Q: How does an antibody grip a surface where acidic side chains crowd around a few nonpolar ones, spread over strands and loops? That is the problem at this site on a phage head-tail adapter protein from Bacillales.

The target sequence is: MLYDEFPHTVKIKEEKSVSNGSGGSTKRWEVTSEFECFMDSPSSSRLVEMKQLGVSFHRDMYYPYGIEIPVKARIEFEGVEYTAAGDAEDQGGMNEIMRLPLKRV

The starting antibody Fv is: VH: QVQLVQSGAEVKKPGASVKVSCKAFGYAFRYFYMHWVRQAPGQGLEWVGWIRPKTGKTNYAQKFQGRVTMTRDTSISTAYMELSRLRSDDTAVYYCARDLYPSDSFNDFGYWGQGTMVTVSS VL: DIQMTQSPSSVSASVGDRVTIACRASQSVDNYLNWYQQRPGKAPQLLIYAVSYLRSGVPSRFSGSGSGTDFTLTINSLQPEDFATYYCQQSLDGPATFGGGTKLEIK

In silico complex, binder last:
């Protein structure tokens, strides 16, 4: 069911540091890949529960098992950038579908 | 841990066919394109084609169109490449390789099988 | 098809040396350029993707640069395990195409 319905596409963005003339550097986020996934909007009750636990959490991303998402990557969906809000979890331990909670940048 | 394990070496005569297998471990096989890349002795790398295990859809390099058939069996997470009407210049190591991501927009061969030597000699 | 040209075809160097390898595409591939390392008798391994991004576990002595049609792989302070053949590959458009390889040999 969920494994057949990855209707959304996300972009993986990674940081590139660019030296500036003032002795520092600036960050530039570049798209390095994209893939199909399911971007779920959690219920209001789930958002409230996570807020009460001190977790900022806006989306659940469901995606195929076996993707290595770079640790510092940003995930862009519909013009909005996210970072991981927790660890990826193997749904049912079946090595098929992962879930990664995301927070808005 | 992602791993691709290929079938053993083959020796064939010109005009025969060969079928190489690639068994996948450690990831959701049906979602990731599987590529085949070959390397003749002492030569560089040449892309042969890909298969999408979820649908069985294929895309072959023009050079191999009509001679190559790629298939898969999702129940055992295994991809196959069959090359027919073999010639001596088909002698090469044949690799299966998986993309980093389940996308047809990028060809980033992040995981490779150990290779299968196919020797075509009379 | 996008043709990829590597130079030099081989290079002799010593441990501790800095080596650069050039890759040129027949037309722009933007930032869709990968580098692979192949040790003798082994499968290639993805080293660098998107011109300059190191695959997890790749030592920082490896770096990539360039854009469009001209790209460079640099290895700073060569180690014994770096003696291998290196391939560039464009990932912009099918069919995927590889450079002819650069064999890095110990002097």
């Amino acid at each position: 069911m969920l494994y057949d319905e990855f209707p959304h596409t996300v972009k993986i963005k990674e940081e590139k540091s660019v030296s500036n003339g003032s002795g520092g550097s600036t960050k530039r986020w570049e798209v390095t890949s994209e893939f199909e996934c399911f971007m779920d909007s959690p219920s209001s009750s789930r958002l409230v529960e996570m807020k009460q636990l001190g977790v900022s959490f806006h989306r659940d991303m469901y995606y195929p098992y076996g993707i290595e998402i770079p640790v510092k990557a940003r995930i862009e969906f519909e013009g909005v950038e996210y970072t991981a809000a927790g660890d990826a979890e193997d749904q049912g331990g079946m090595n098929e579908i992962m879930r990664l909670p995301l927070k808005r940048v | 841990q992602v791993q691709l394990v290929q079938s053993g070496a083959e020796v064939k005569k010109p005009g025969a066919s060969v079928k190489v297998s690639c068994k996948a471990f450690g990831y959701a096989f049906r979602y990731f394109y599987m590529h085949w890349v070959r390397q003749a002795p002492g030569q560089g790398l040449e892309w042969v084609g890909w298969i999408r295990p979820k649908t069985g859809k294929t895309n072959y390099a023009q050079k191999f169109q009509g001679r190559v058939t790629m298939t898969r069996d999702t129940s055992i997470s295994t991809a196959y490449m069959e090359l027919s009407r073999l010639r001596s210049d088909d002698t090469a190591v044949y690799y299966c390789a998986r993309d980093l991501y389940p996308s047809d927009s990028f060809n980033d061969f992040g995981y490779w099988g150990q290779g299968t030597m196919v020797t075509v000699s009379s | 098809d996008i043709q990829m040209t590597q130079s030099p075809s081989s290079v002799s160097a010593s441990v501790g040396d800095r080596v650069t390898i050039a890759c040129r595409a027949s037309q722009s591939v933007d930032n869709y350029l990968n580098w692979y390392q192949q040790r003798p008798g082994k499968a290639p391994q993805l080293l660098i993707y998107a011109v300059s991004y190191l695959r997890s576990g790749v030592p920082s002595r490896f770096s990539g640069s360039g854009s469009g049609t001209d790209f460079t792989l640099t290895i700073n302070s060569l180690q014994p395990e770096d003696f291998a053949t290196y391939y560039c590959q464009q990932s912009l458009d099918g069919p995927a195409t590889f450079g002819g390889g650069t064999k890095l040999e110990i002097k």

A: It can pair charges, cover nonpolar surface or form hydrogen bonds, but every polar group it buries has to give up water. All the structures here, and the binding outcomes drawn from them, are computed rather than measured. HC and LC mark the antibody's heavy and light chains, and residues without a chain label are the target's. Numbering is sequential along each chain, not by an antibody scheme. Each round builds on the best design so far, the baseline, and is compared with it.

Q: What does HC Y101->Q do in the first round?

A: It is predicted to bind far worse, and the start remains the baseline. The tyrosine, in CDR-H3, lies against the target's I12, S33, F35 and I67. With glutamine, the antibody cannot be placed reliably on the target. A smaller, polar side chain probably fails to cover this mostly nonpolar patch.

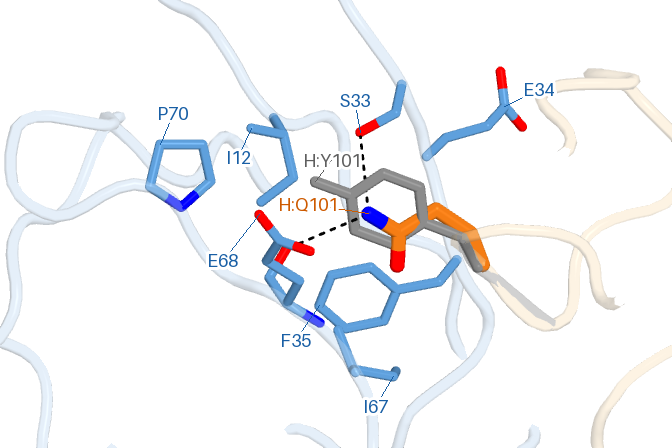
HC Y101->Q is shown with the old side chain gray, the new one orange and target residues, including I12, F35 and I67, blue. Dashes in these pictures mark polar contacts in a single prediction; the text goes by what most predictions agree on, which may be fewer bonds.

Q: What about HC Y31->F/HC S105->R/LC Y53->F?

A: This scores above the start and becomes the baseline. In CDR-H1, HC F31 gives up a hydrogen bond to the Y3 backbone, keeps F6, P64 and I97, and adds contact with D4. In CDR-H3, HC R105 forms a salt bridge with E34, which serine only grazes. In CDR-L2, LC F53 loses hydrogen bonds to E30 and the E14 backbone but rests against E14, E15, K16 and T32. HC Y111 also loses its bond to E68. Both removed tyrosine hydroxyls seem dispensable, though no single mutation can take the credit.

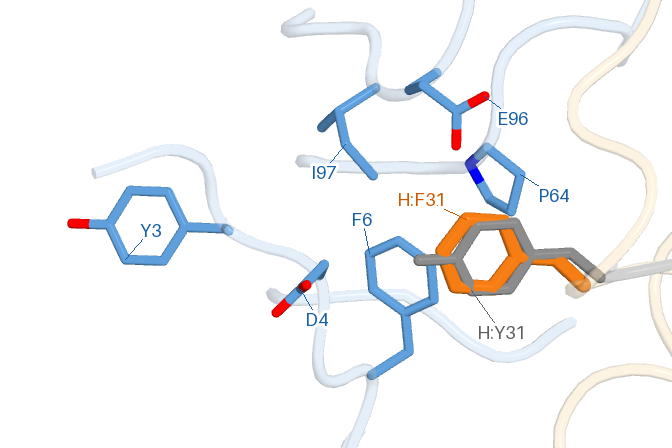
HC Y31->F is shown near target Y3, D4, F6, P64 and I97.

Q: How does HC K54->Y/HC P102->M/HC F106->S fare?

A: It scores far below the baseline and is dropped. In the baseline, HC K54 in CDR-H2 bonds to the D4 backbone and pairs with E5. In CDR-H3, HC P102 fits against F35, P64 and I67, while HC F106 covers S33 and E34. The variant has no trustworthy placement, so the loss cannot be traced to one site.

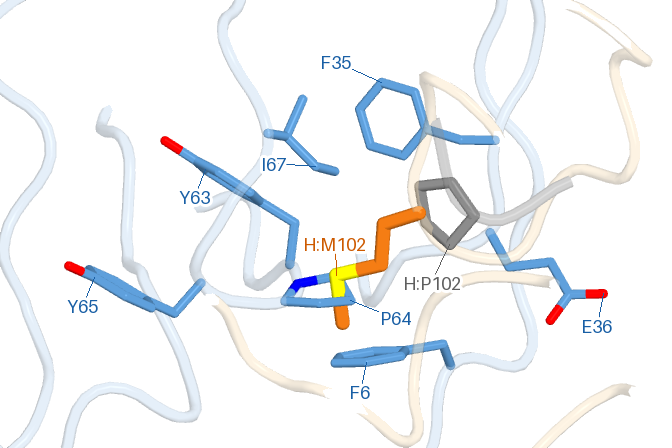
HC P102->M is laid onto the earlier design's pose beside target F35, P64 and I67.

Q: And HC F106->Y/LC Y49->F?

A: Predicted binding is far worse, so neither is kept. One hydroxyl is added to the ring over S33 and E34. Another is removed from LC Y49, a framework residue that hydrogen-bonds to E14 and touches T32. Either could be costly, but the modelled complex is too uncertain to say which.

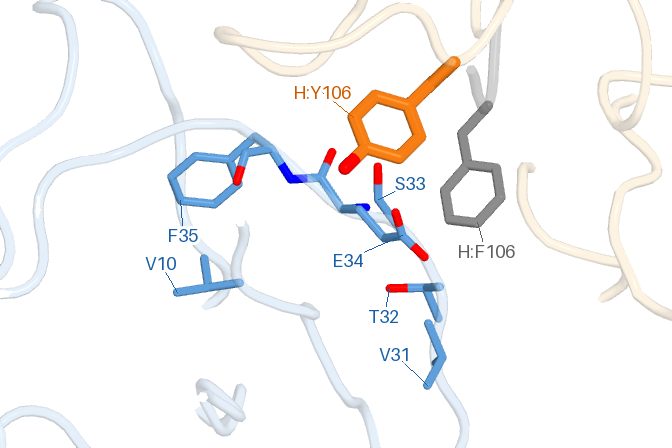
HC F106->Y is overlaid on the earlier pose near target T32, S33 and E34.

Q: What comes of HC F31->R/HC Y101->R/HC Y111->K?

A: The variant scores far below the baseline and is set aside. HC Y111 hardly reaches E68, but the other two rings cover the nonpolar patches around F6 and F35. No dependable complex emerges. Even on an acidic target, positive charge is probably a poor substitute for that packing.

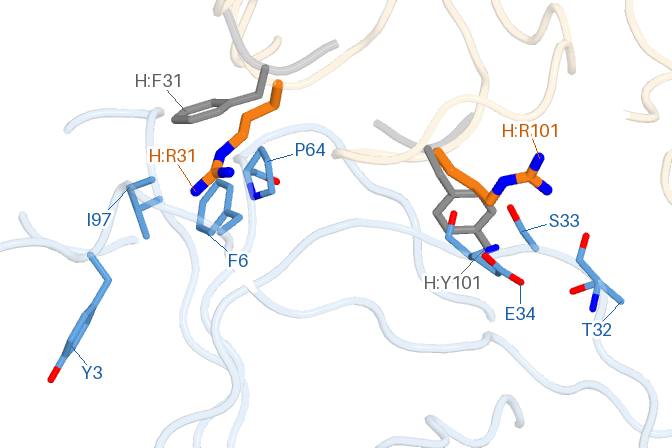
HC Y101->R/HC F31->R is laid onto the earlier pose with target F6, S33, E34, P64 and I97.

Q: What happens with HC Y101->E?

A: It is predicted to bind far worse and is discarded. The antibody again has no reliable position. As with glutamine, losing the ring against I12, F35 and I67 is the likely cause, and nearby target glutamates may also repel the new charge.

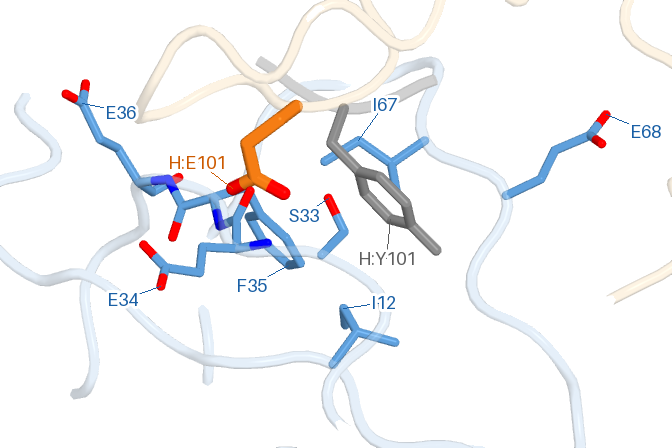
HC Y101->E is superimposed on the earlier pose among target I12, F35, I67 and E68.

Q: What does LC V51->A do?

A: It scores above the baseline and is carried forward. Neither side chain at this CDR-L2 position makes steady contact with the target, though nearby LC F53 gains packing against E30. The smaller residue may let the loop settle differently, but direct contacts at the mutated site do not explain the gain.

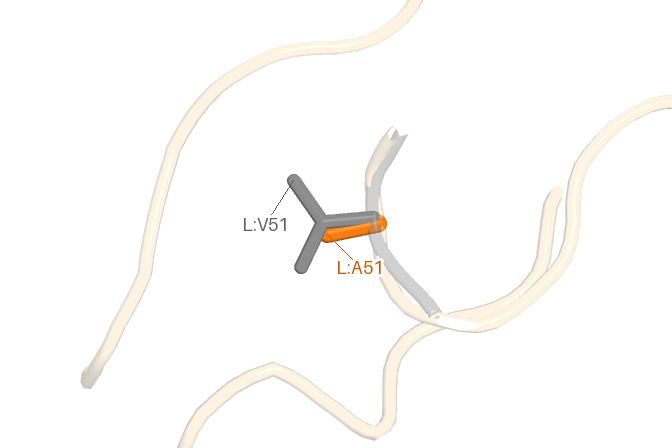
LC V51->A is shown with no target residue close enough to draw.

Q: How about HC D108->H/LC F53->L?

A: The pair is predicted to bind better and joins the baseline. In CDR-H3, aspartate only brushes T32 and S33, whereas histidine hydrogen-bonds to the T32 backbone. LC L53 keeps E14 and K16 but lets go of E15, E30 and T32. Elsewhere, HC S103 gains a bond to the E34 backbone, and LC A50 trades packing on T32 for a bond from its own backbone to K16. Removing a negative charge near an acidic strand plausibly helps, although neither mutation is tested alone.

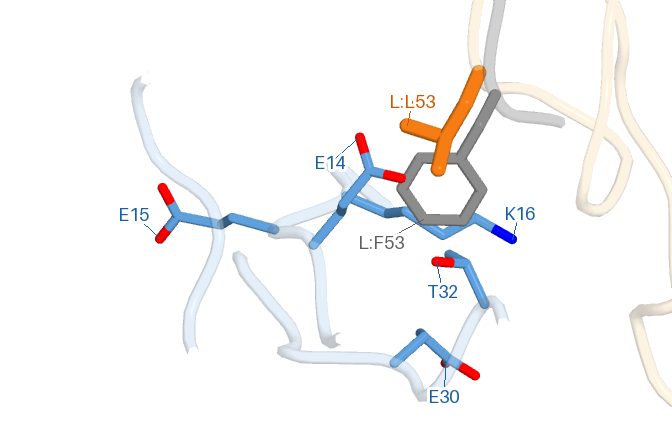
LC F53->L is shown beside target E14, E15, K16, E30 and T32.

Q: What is the result of HC F32->Y/HC L100->F?

A: It scores below the baseline, which stands. HC Y32 in CDR-H1 keeps the ring's packing along P64 to I67 and adds hydrogen bonds to the backbone of P64, Y65 and I67. HC position 100 only skims G66 and I67 with either residue. The contacts do not explain the drop, though the new bonds may not repay the cost of burying a hydroxyl.

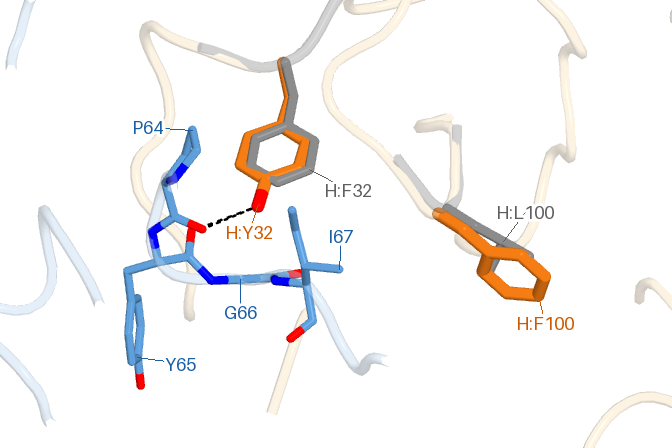
HC F32->Y/HC L100->F is shown along target P64, Y65, G66 and I67.

Q: And the round with HC F106->E?

A: Binding is predicted to be far worse, so phenylalanine stays. Glutamate bonds to the E34 backbone, but it replaces a ring lying over S33 and E34 with a negative charge close to E34's own. LC Y32 also loses its bond to the V31 backbone. Repulsion and lost packing probably both contribute.

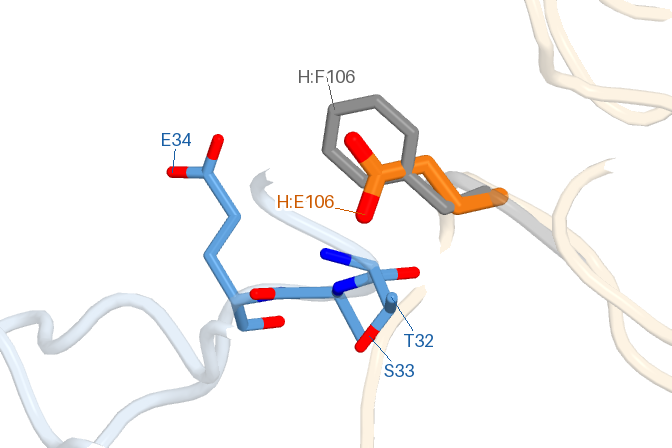
HC F106->E is shown next to target T32, S33 and E34.

Q: Where does HC F31->Q/HC S103->E land?

A: It scores far below the baseline and is not kept. HC Q31 still touches F6 and P64 but misses I97. HC E103 loses serine's bond to the E34 backbone and finds no stable partner. The salt bridge from HC R30 to E96 also goes, as does packing of HC F32 on Y65 and LC Y49 on T32. The modelled interface seems to loosen broadly.

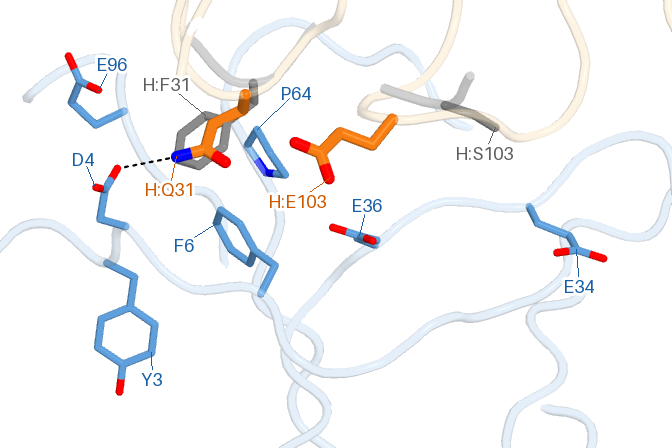
HC F31->Q/HC S103->E is shown with target F6, E34, E36, P64 and E96.

Q: What about HC R52->Y/LC L53->E?

A: This is predicted to bind worse, and the baseline holds. HC R52 in CDR-H2 pairs with E36, while tyrosine makes no lasting contact. LC E53 still touches E14 and K16 but brings like charge close to E14. Both changes appear to spoil the charge match, even though HC K54 gains a salt bridge with E5 and LC A50 regains T32.

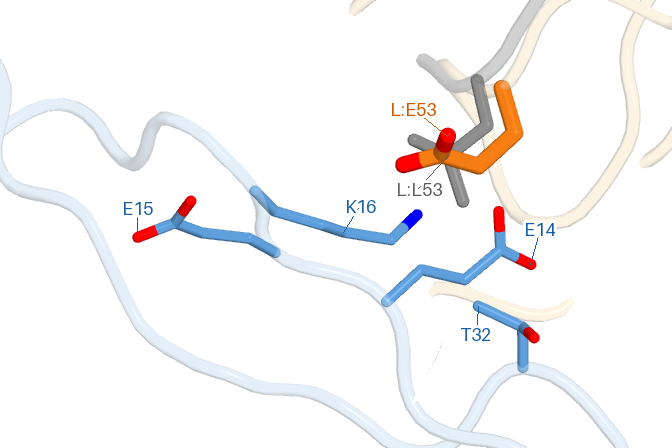
LC L53->E is shown near target E14, E15, K16 and T32.

Q: How does HC F32->S/HC F106->N/LC N31->R turn out?

A: It scores below the baseline and is dropped. Two packed rings become small polar residues with only glancing contact. In CDR-L1, LC R31 exchanges a hydrogen bond to E30 for packing on E30 and V31 and a bond to the V31 backbone. Other contacts shift, with new bonds to E36 but lost ones from HC S103 and LC Y32. The missing rings are a plausible cause.

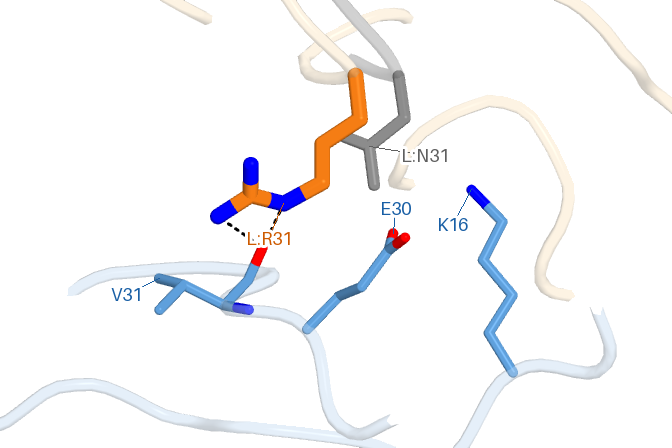
LC N31->R is shown beside target K16, E30 and V31.

Q: What does HC R105->I change?

A: It scores about level with the baseline, so arginine is retained. Isoleucine lies against E34 in place of the salt bridge. That suggests the charge pair is not essential here, and it cautions against crediting that bridge for the second round's gain.

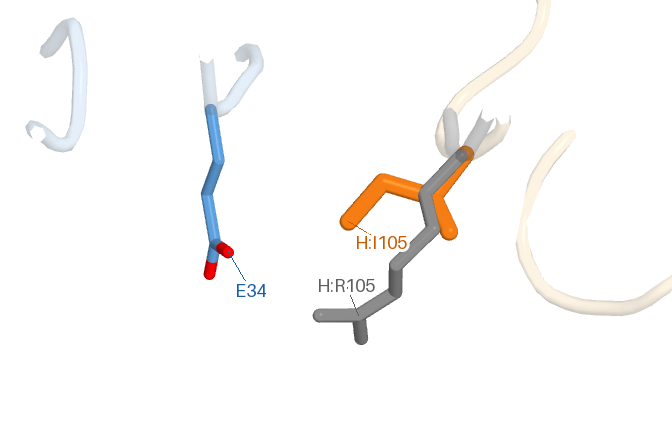
HC R105->I is shown with target E34.

Q: And HC Y27->V/HC A28->Y/HC Y101->H?

A: The variant is predicted to bind far worse and is set aside. In the baseline's CDR-H1, HC Y27 makes little contact, while HC A28 nestles against Y65 and E96 and shares a backbone hydrogen bond with Y65. The new complex is too uncertain to read. Replacing HC Y101 could be enough, given the earlier rounds, but bulk at HC position 28 may also matter.

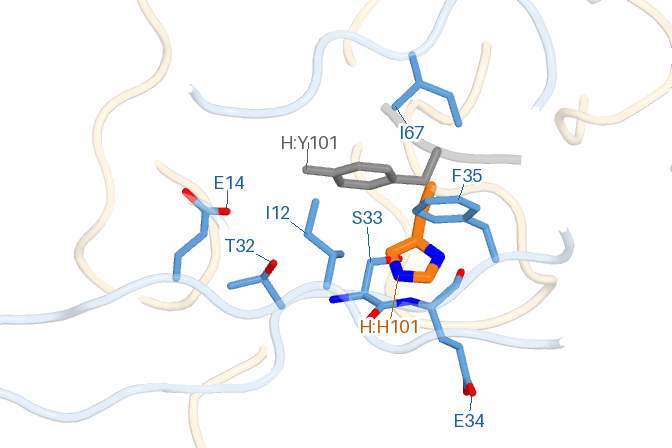
HC Y101->H is laid onto the earlier pose near target I12, S33, F35 and I67.

Q: What follows from HC P102->W/LC N31->H/LC Y49->T?

A: It scores below the baseline, and none is kept. Tryptophan retains proline's partners, adds F6 and E36, and bonds to the E36 backbone. LC H31 trades the hydrogen bond to E30 for packing there and a bond to the V31 backbone. LC T49 loses tyrosine's hold on E14 and T32, although LC Y32 now touches T32. That loss, or the loss of proline's rigidity, may outweigh the additions.

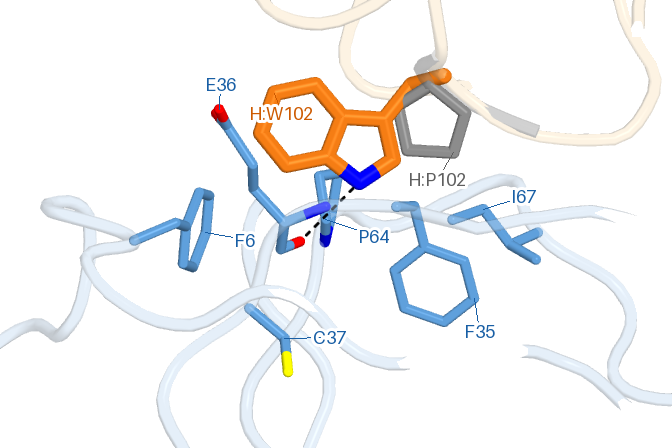
HC P102->W is shown among target F6, F35, E36, P64 and I67.

Q: How does HC A28->R do?

A: It is predicted to bind worse, so alanine stays. Arginine keeps the backbone bond with Y65 and forms salt bridges with D4 and E96. However, HC R30 loses its own bridge to E96, HC F31 loses I97 and HC F32 loses Y65. The long side chain seems to gain contacts at its neighbors' expense.

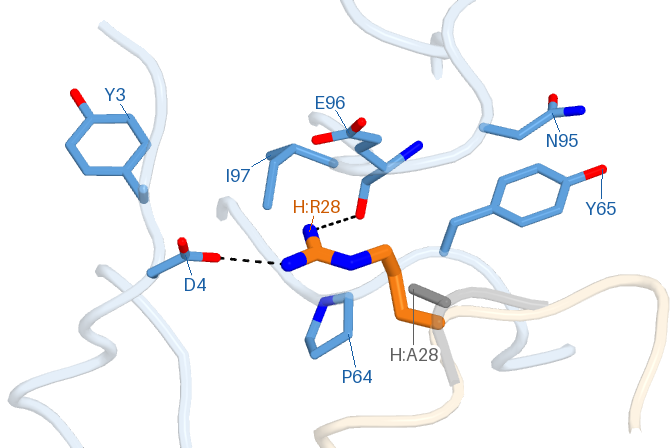
HC A28->R is shown near target D4, P64, Y65 and E96.

Q: What about HC A28->M/HC R98->Y/LC A50->Y?

A: This scores far below the baseline and is not adopted. HC M28 keeps the backbone bond with Y65, but its packing moves from Y65 to P64. HC Y98 bonds to the G66 backbone as arginine does. LC Y50 adds packing on K16, E30 and T32 and a bond to E30. CDR-H3 gains contacts with E68, yet HC R30 loses E96, HC F31 loses I97 and HC P102 loses P64. The added bulk may shift the antibody off its earlier fit.

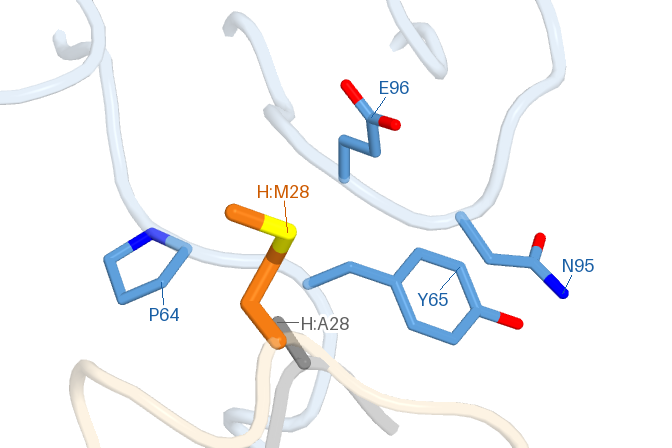
HC A28->M is shown beside target P64, Y65, N95 and E96.

Q: Which design is best overall?

A: It is the baseline from the eighth round, which differs from the start by HC Y31->F/HC S105->R/HC D108->H/LC V51->A/LC Y53->L. It is predicted to bind far better than the start, with a confidently modelled interface.

Its sequence is: VH: QVQLVQSGAEVKKPGASVKVSCKAFGYAFRFFYMHWVRQAPGQGLEWVGWIRPKTGKTNYAQKFQGRVTMTRDTSISTAYMELSRLRSDDTAVYYCARDLYPSDRFNHFGYWGQGTMVTVSS VL: DIQMTQSPSSVSASVGDRVTIACRASQSVDNYLNWYQQRPGKAPQLLIYAASLLRSGVPSRFSGSGSGTDFTLTINSLQPEDFATYYCQQSLDGPATFGGGTKLEIK

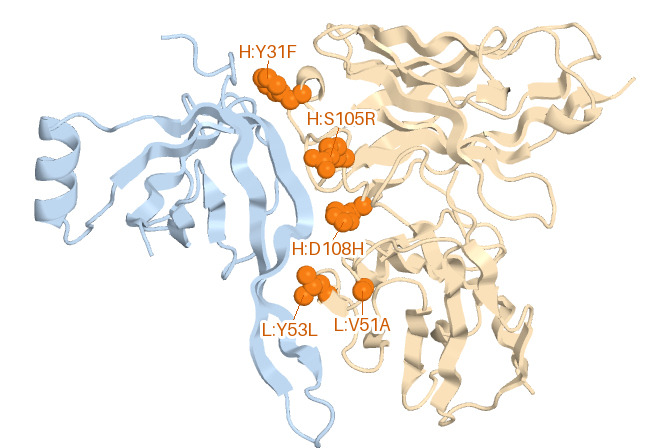
The whole final complex is shown with the target pale blue, the binder pale orange and side chains that differ from the start as orange spheres.

Q: So what does this target want from a binder?

A: The predictions favor a nonpolar core, with HC Y101 and HC P102 against F35 and I67, and phenylalanines at HC positions 31 and 32 over F6, I97 and the loop from P64 to I67. They also favor HC F106 over S33 and E34, and a small residue at HC position 28. The evidence is clearest for HC Y101, HC F106 and HC A28, each mutated alone.

Around that core, the favored design meets the acids with HC R30, HC R52 and LC Y49, and bonds to target backbone through HC R98, HC S103 and HC H108. HC position 105 accepts arginine or isoleucine, while CDR-L2 scores best with small LC A51 and nonpolar LC L53. The predictions argue against trading core rings for polar or charged residues, placing glutamate beside E14 or E34, and adding bulk whose new contacts displace existing ones.